Substitutions in a minibinder against primosomal replication protein N

The starting design was a 93-residue minibinder that sat against primosomal replication protein N, from unclassified Betaproteobacteria, using an N-terminal loop and two helices. All the structures, and every gain, loss or neutral effect described here, were computed rather than measured.

Target sequence: MDEENRVVLRGRLIELDILRHTPGGVPILKFRVEHESSQTEGGEIRKVSCEAAGVAFDREAKLLASARLGSMLTIKGFIDRKGRSRHQLVLHAKHIEFETGN

Starting design: SELEGLYSNENLAERVSSIIDRGLKRILDQAEERGGEKGPKSDDERDDLLDLIERVKENKEEVEKRLKRDPDSKIIKRLLEKIDEALKILDQQ

Folding the sequences together gives this model.
């Protein structure tokens, strides 16, 4: 049972690395998504724009391996630090859904 | 590499070029904000630089494998030149 660390992010694929495999033979793929939205916060509507580095393993890595740059998707997963940095984060994609026609 | 059937030469070049172009822009923008002073000024900037170098080197390995299988590909030859130029720029940071 995984402990609580749940992130849902919708964005556009702006970077897609090539599919590789870990030393243990597990498919792995690094990517980056660009997110834009409007959010209500403190009684105000603000525009949000950001990029998130991502990593995927197994099935999700293989799905991203066949994806195209510019595709829109929704990612569900968890966040962890990127390497040893305390300030840089990476989104671990546990489930992805591509949007039609984008 | 297992990637031959998965990626056309054009798709491979598009993916790797995007990583290089976007990554170099970020690193060089950071350097411009420092007024041209060499070297990262923070752990985040250092990690950005090291991460990009690692990713480009990993991609270089796969592109070299593709070139062995398709030695006459102008797209792959040009991609490898772009990779080498990027690593040279990054080594100066």
């Amino acid at each position: 049972m995984d402990e609580e660390n749940r992130v849902v992010l919708r964005g556009r694929l702006i970077e897609l690395d090539i599919l590789r495999h870990t030393p243990g033979g597990v498919p792995i793929l690094k990517f980056r998504v660009e997110h834009e939205s409007s959010q209500t916060e403190g009684g105000e509507i603000r525009k949000v724009s950001c990029e998130a580095a991502g990593v995927a393993f197994d099935r999700e890595a293989k799905l991203l391996a066949s994806a195209r740059l510019g595709s829109m998707l929704t990612i569900k997963g968890f966040i962890d630090r990127k390497g040893r940095s305390r300030h840089q984060l990476v989104l671990h994609a546990k489930h992805i859904e591509f949007e039609t026609g984008n | 590499s297992e990637l031959e059937g998965l990626y056309s030469n054009e798709n491979l070049a598009e993916r790797v070029s995007s990583i290089i172009d976007r990554g170099l822009k970020r690193i060089l923008d950071q350097a411009e904000e420092r007024g041209g002073e060499k070297g990262p000024k923070s752990d985040d900037e250092r990690d950005d630089l090291l991460d990009l170098i690692e990713r480009v080197k990993e991609n270089k390995e796969e592109v070299e494998k593709r070139l062995k299988r398709d030695p006459d590909s102008k797209i792959i030859k040009r991609l490898l030149e772009k990779i080498d130029e990027a690593l040279k720029i990054l080594d100066q940071q």

The binder's loop laid L3, L6 and Y7 over target I18 and L19. On helix 1, binder R15 hydrogen bonded to the target backbone at D17, A65 and A67, while binder R22 paired with target E15 and E51. Helix 2 ran from target S85, H87 and Q88, met by binder D44, D47 and D48, across to target D17, I18 and R20, met by binder E58, N59 and E62. Each trial was made on the running best, initially this design, and compared with it.

Trial 1. R22K, in helix 1, was predicted to impair binding. The arginine had rested against target I14 and E15 and formed salt bridges with E15 and E51, whereas the lysine only hydrogen bonded to the backbone of I14. Since the charge was unchanged, the reach and broad guanidinium group of arginine probably mattered.

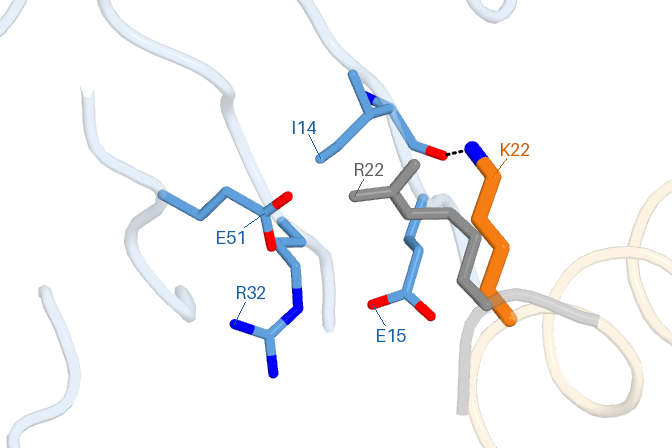
R22K beside target I14, E15, R32 and E51, with the old side chain in gray, the new one in orange and target residues in blue. Dashes in these pictures mark polar contacts in a single prediction; the text counts only contacts that most of the models share.

Trial 2. R15V, also in helix 1, was inferior by the score. Valine touched target D17 but gave up the arginine's packing against L16 and its hydrogen bonds to the backbone of D17, A65 and A67. A short hydrocarbon side chain has nothing to donate to backbone carbonyls, which likely accounted for the loss.

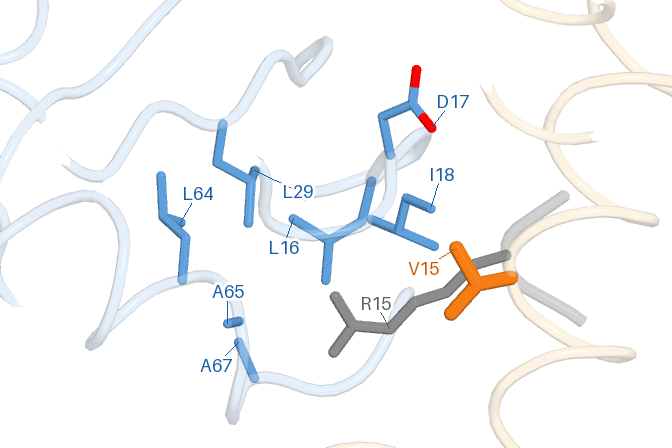
R15V with target L16, D17, A65 and A67.

Trial 3. For D48H, in helix 2, the predicted effect was negative. The aspartate's hydrogen bond to target Q88 gave way to simple packing, and farther along the helix binder E58 stopped packing against target R20. The ring's contact seemed a poor exchange for the polar bond.

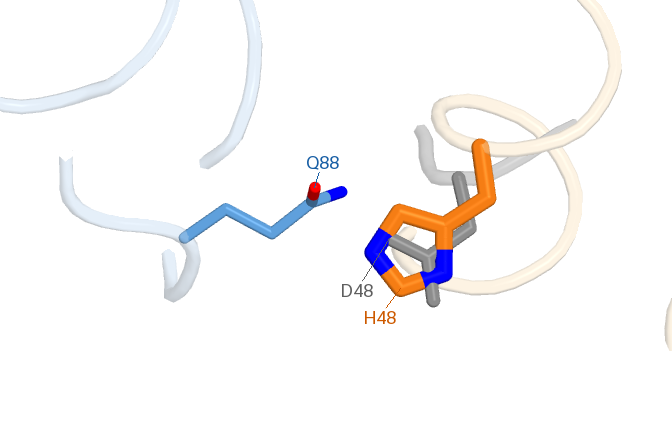
D48H next to target Q88.

Trial 4. R15P was predicted to destabilize the complex. Proline lay against target I18 and made none of the arginine's hydrogen bonds. Nearby, binder E14 and S18 lost their contacts with target L69 and I14, perhaps because proline fits poorly within a helix. Gains elsewhere, including a salt bridge from binder E58 to target K30, evidently did not compensate.

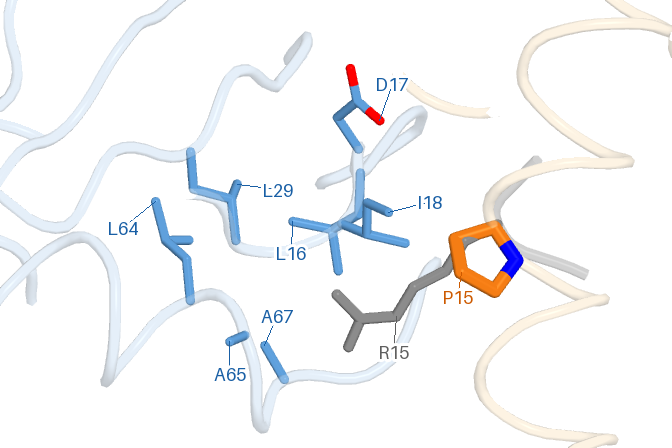
R15P among target L16, D17, I18, A65 and A67.

Trial 5. The R15Y variant was expected to be a weaker binder. Tyrosine packed against target L16 and L69 and kept a hydrogen bond to the backbone of A67, but those to D17 and A65 disappeared. Its hydroxyl apparently could not tie the two stretches of target backbone together as the guanidinium had.

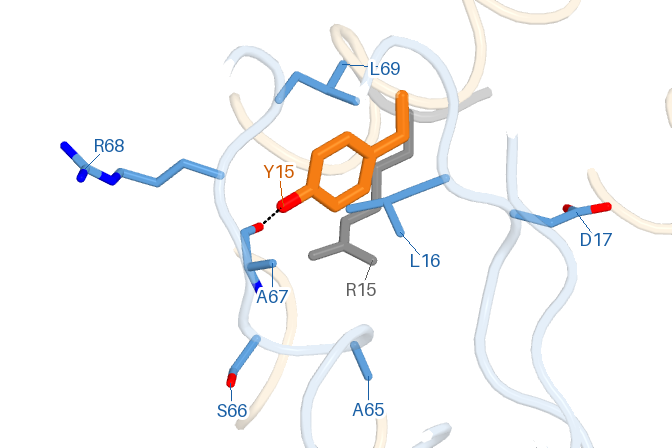
R15Y with target L16, D17, A65, A67 and L69.

Trial 6. L3W, in the N-terminal loop, left predicted binding about the same. Leucine had covered target I18 and L19. Tryptophan kept L19, left I18, and reached target H21 and K62, hydrogen bonding to H21. The exchange looked roughly even, and leucine was retained.

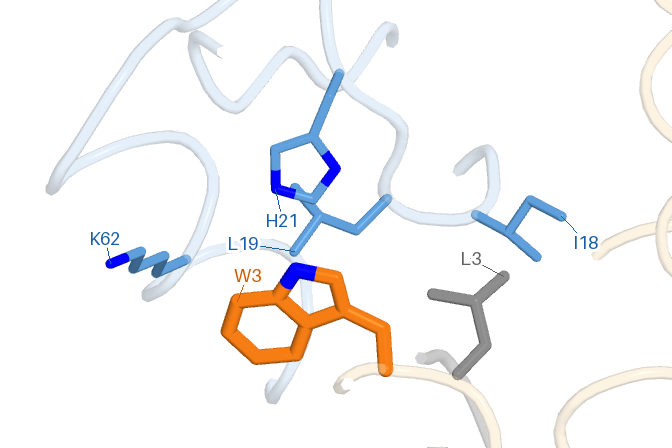
L3W near target I18, L19, H21 and K62.

Trial 7. D44V, in helix 2, was neutral by the score. Valine lost the hydrogen bond to target S85 but leaned on H87 and Q88, and the bond from its own backbone to Q88 survived. The added packing may have offset the lost polar contact. The substitution was not kept.

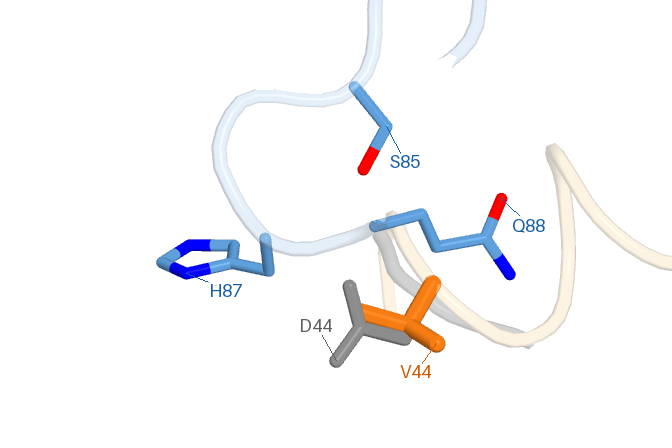
D44V beside target S85, H87 and Q88.

Trial 8. L6F, in the loop, had no appreciable predicted effect. Phenylalanine only grazed target S66, and neither it nor binder L3 packed against target L19 any longer. That packing therefore seemed to contribute little, and the starting design remained the running best.

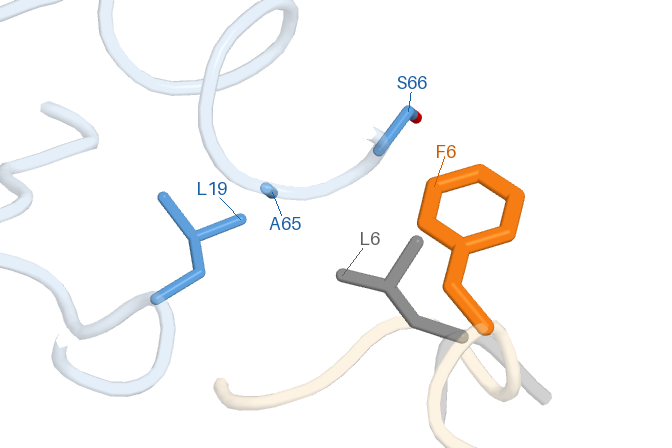
L6F with target L19, A65 and S66.

Trial 9. R55T, in helix 2, was predicted to improve binding and became the running best. The arginine had formed a salt bridge with target E15 but also sat close to the positive R32, while threonine merely brushed D17. Elsewhere, binder R15 gained packing against target A65 and a hydrogen bond to the backbone of L64, and binder N59 bonded to target R20. Relief of repulsion, along with these adjustments, plausibly outweighed the lost salt bridge.

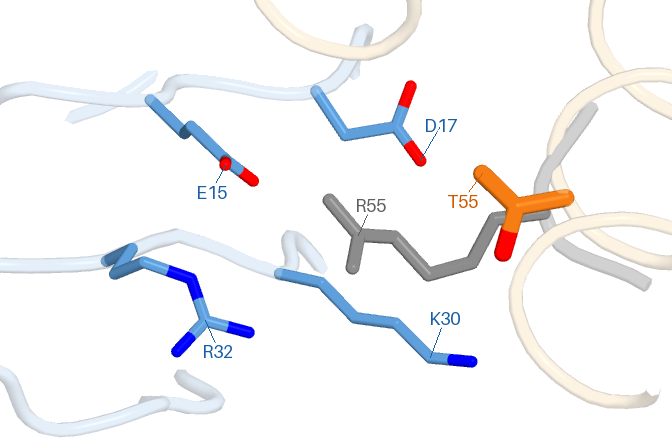
R55T among target E15, D17, K30 and R32.

Trial 10. R22D was predicted to destabilize the complex severely. Aspartate found a salt bridge with target R32, but it put a negative charge beside E15 and E51, the arginine's former partners, and lost the packing against I14 and E15. Turning attraction into repulsion was the likely cause.

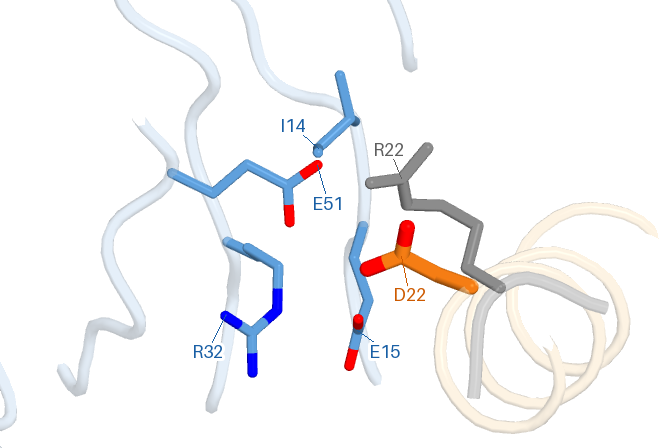
R22D with target I14, E15, R32 and E51.

Trial 11. R15K was far inferior by the score. In the running best, arginine packed against target L16 and A65 and bonded to the backbone of D17, L64, A65 and A67. Lysine made only glancing contact with L16, A65 and A67. Together with the valine, proline and tyrosine results, this suggested that the site depended on arginine's spread of hydrogen bond donors, which positive charge alone could not replace.

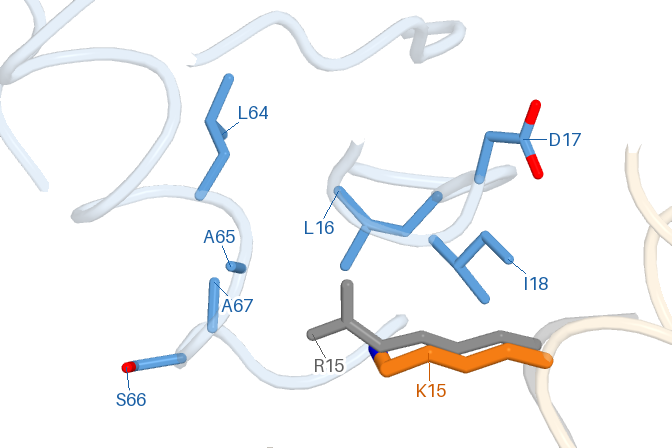
R15K among target L16, D17, L64, A65 and A67.

Trial 12. The loop substitution Y7W was expected to give a much weaker binder. Tyrosine had rested on target I18 and hydrogen bonded to the backbone of L19, while tryptophan did neither and scarcely reached S66. Binder L6 also came off target L19, and binder R15 lost its bond to target L64 and its packing against A65. The larger ring, lacking the hydroxyl, probably unseated this part of the interface.

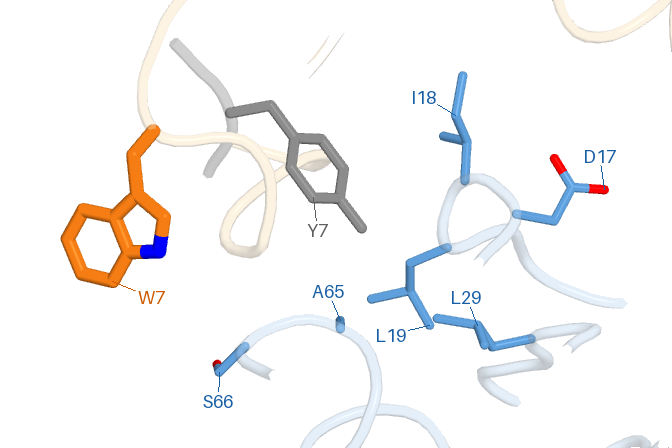
Y7W near target I18, L19, A65 and S66.

Trial 13. S18L, in helix 1, came out level with the running best and was not kept. Leucine traded the serine's hydrogen bond to the backbone of target I14 for packing against L69. Any benefit may have been cancelled elsewhere, since binder R15 lost its bond to target L64 and its packing against A65, binder D44 lost its bond to target S85, and binder R22 came near target R32.

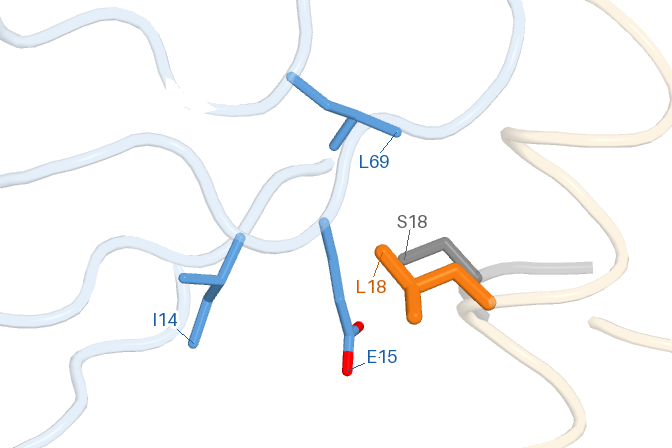
S18L beside target I14, E15 and L69.

Trial 14. E58F, in helix 2, was predicted to stabilize the complex and was carried forward with R55T. By this stage the glutamate hardly touched target R20, whereas phenylalanine packed against both I18 and R20. An aromatic ring suits a branched hydrocarbon next to an arginine side chain, which likely explained the gain. Binder E54 also formed a salt bridge with target R20, and binder N59 swapped its bond to R20 for packing against I18.

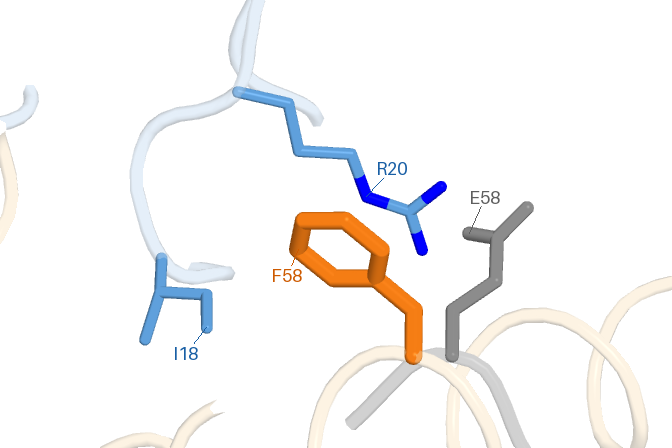
E58F with target I18 and R20.

Trial 15. L3I made essentially no difference to the score, so leucine stayed. Isoleucine only skimmed target I18 and L19, where leucine had packed. As with tryptophan, the result suggested that little depended on the exact fit at this position.

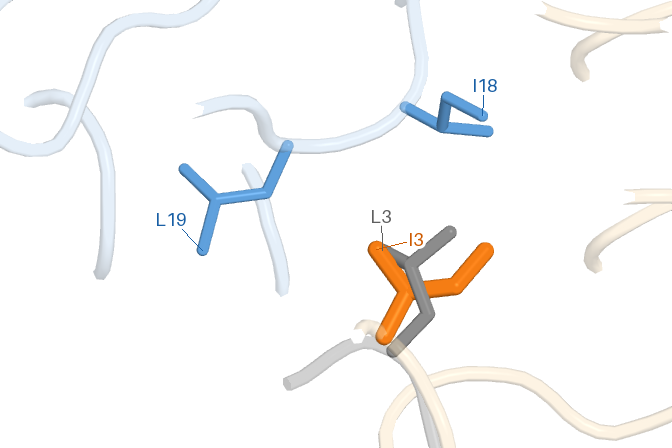
L3I next to target I18 and L19.

Trial 16. S18T was superior by the score and joined the running best. Threonine replaced the serine's bond to the backbone of target I14 with packing against L69. On helix 2, binder D47 gained a hydrogen bond to the backbone of target R84, and binder T55 gained one to target K30. Leucine had also reached L69, so that contact alone did not explain the result. The smaller threonine may have helped by making it without disturbing binder R15.

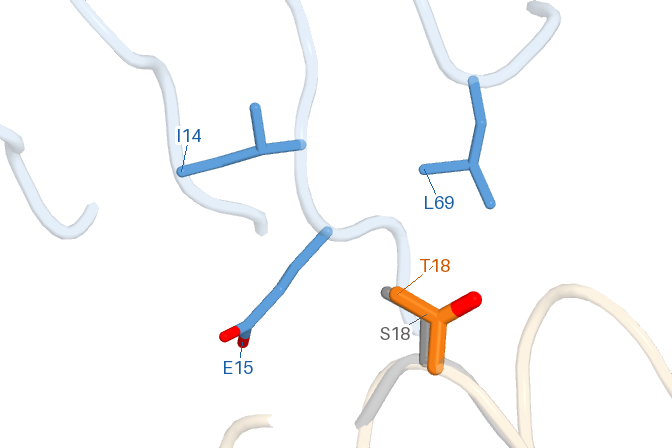
S18T with target I14, E15 and L69.

Trial 17. For E54Q, in helix 2, the predicted effect was neutral, and glutamate was retained. The salt bridge to target R20 dwindled to a marginal contact, and binder T55 lost its bond to target K30. Neither interaction seemed to be worth much, as is common for polar contacts that compete with water.

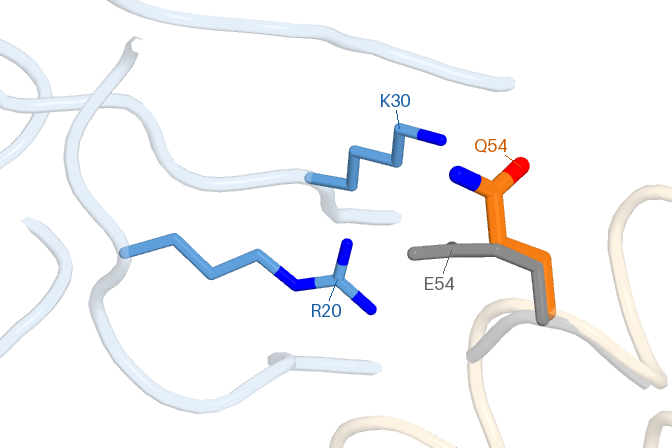
E54Q near target R20 and K30.

Trial 18. E2N, near the N terminus, was expected to bind about as well as the running best and was not adopted. The glutamate's hydrogen bond to target H21 became a faint touch, and binder D47 lost its bond to target R84. Both bonds appeared dispensable.

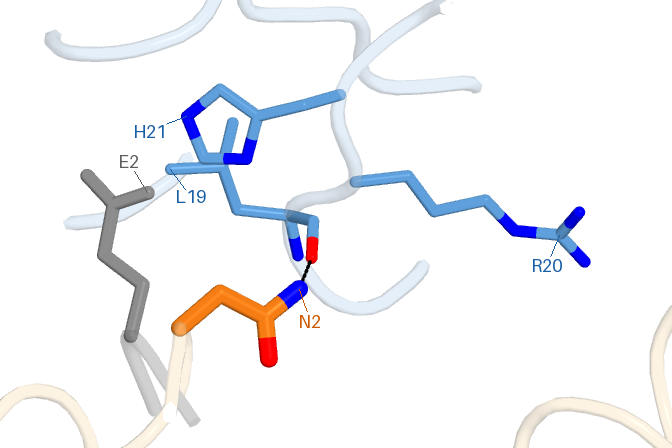
E2N beside target L19, R20 and H21.

Trial 19. D44M was predicted neither to improve nor to impair binding, and aspartate stayed. Methionine gave up the bond to target S85, kept packing against Q88, and added contact with H87 and a bond from its own backbone to Q88. Binder D47 and D51 picked up polar contacts with target S85 and K82. As with valine, nonpolar packing here seemed an even trade.

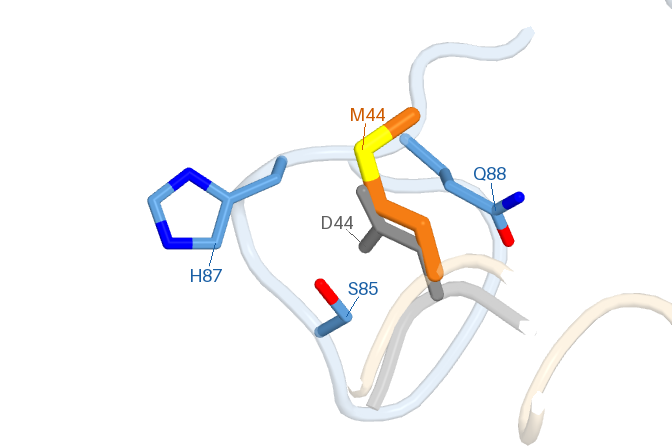
D44M with target S85, H87 and Q88.

The best design overall was the one from trial 16, carrying S18T, R55T and E58F. It was far superior to the start by the score, and its interface was predicted with confidence.

Final design: SELEGLYSNENLAERVSTIIDRGLKRILDQAEERGGEKGPKSDDERDDLLDLIETVKFNKEEVEKRLKRDPDSKIIKRLLEKIDEALKILDQQ

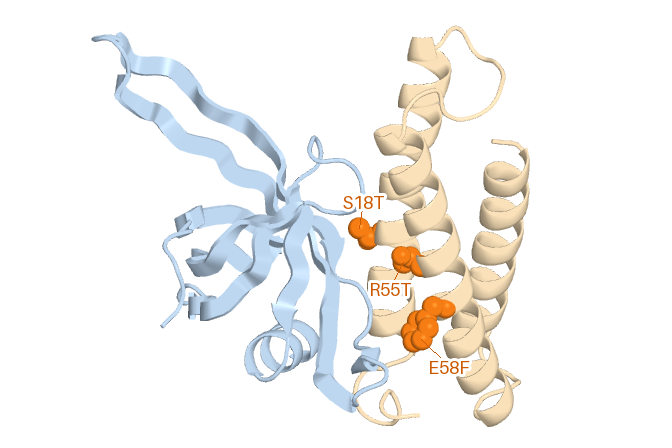
The whole final complex, with the target in pale blue, the binder in pale orange, and the S18T, R55T and E58F side chains as orange spheres.

Against this target, the predictions favored a binder anchored by R15, R22 and Y7. Position 15 called for arginine to bond to the target backbone at D17, L64, A65 and A67, and position 22 for arginine to pair with target E15 and E51. At position 7, tyrosine covered target I18 while bonding to the backbone of L19. Around these anchors, the predictions preferred an aromatic ring at 58 against target I18 and R20, a small uncharged residue at 55, threonine at 18 beside target L69, and aspartate over histidine at 48 for the bond to target Q88. Binder positions 2, 3, 6, 44 and 54 tolerated the substitutions tried. The changes to avoid, by these predictions, were replacing either anchoring arginine, even with lysine, placing an acid next to target E15 and E51, and enlarging binder Y7 to tryptophan.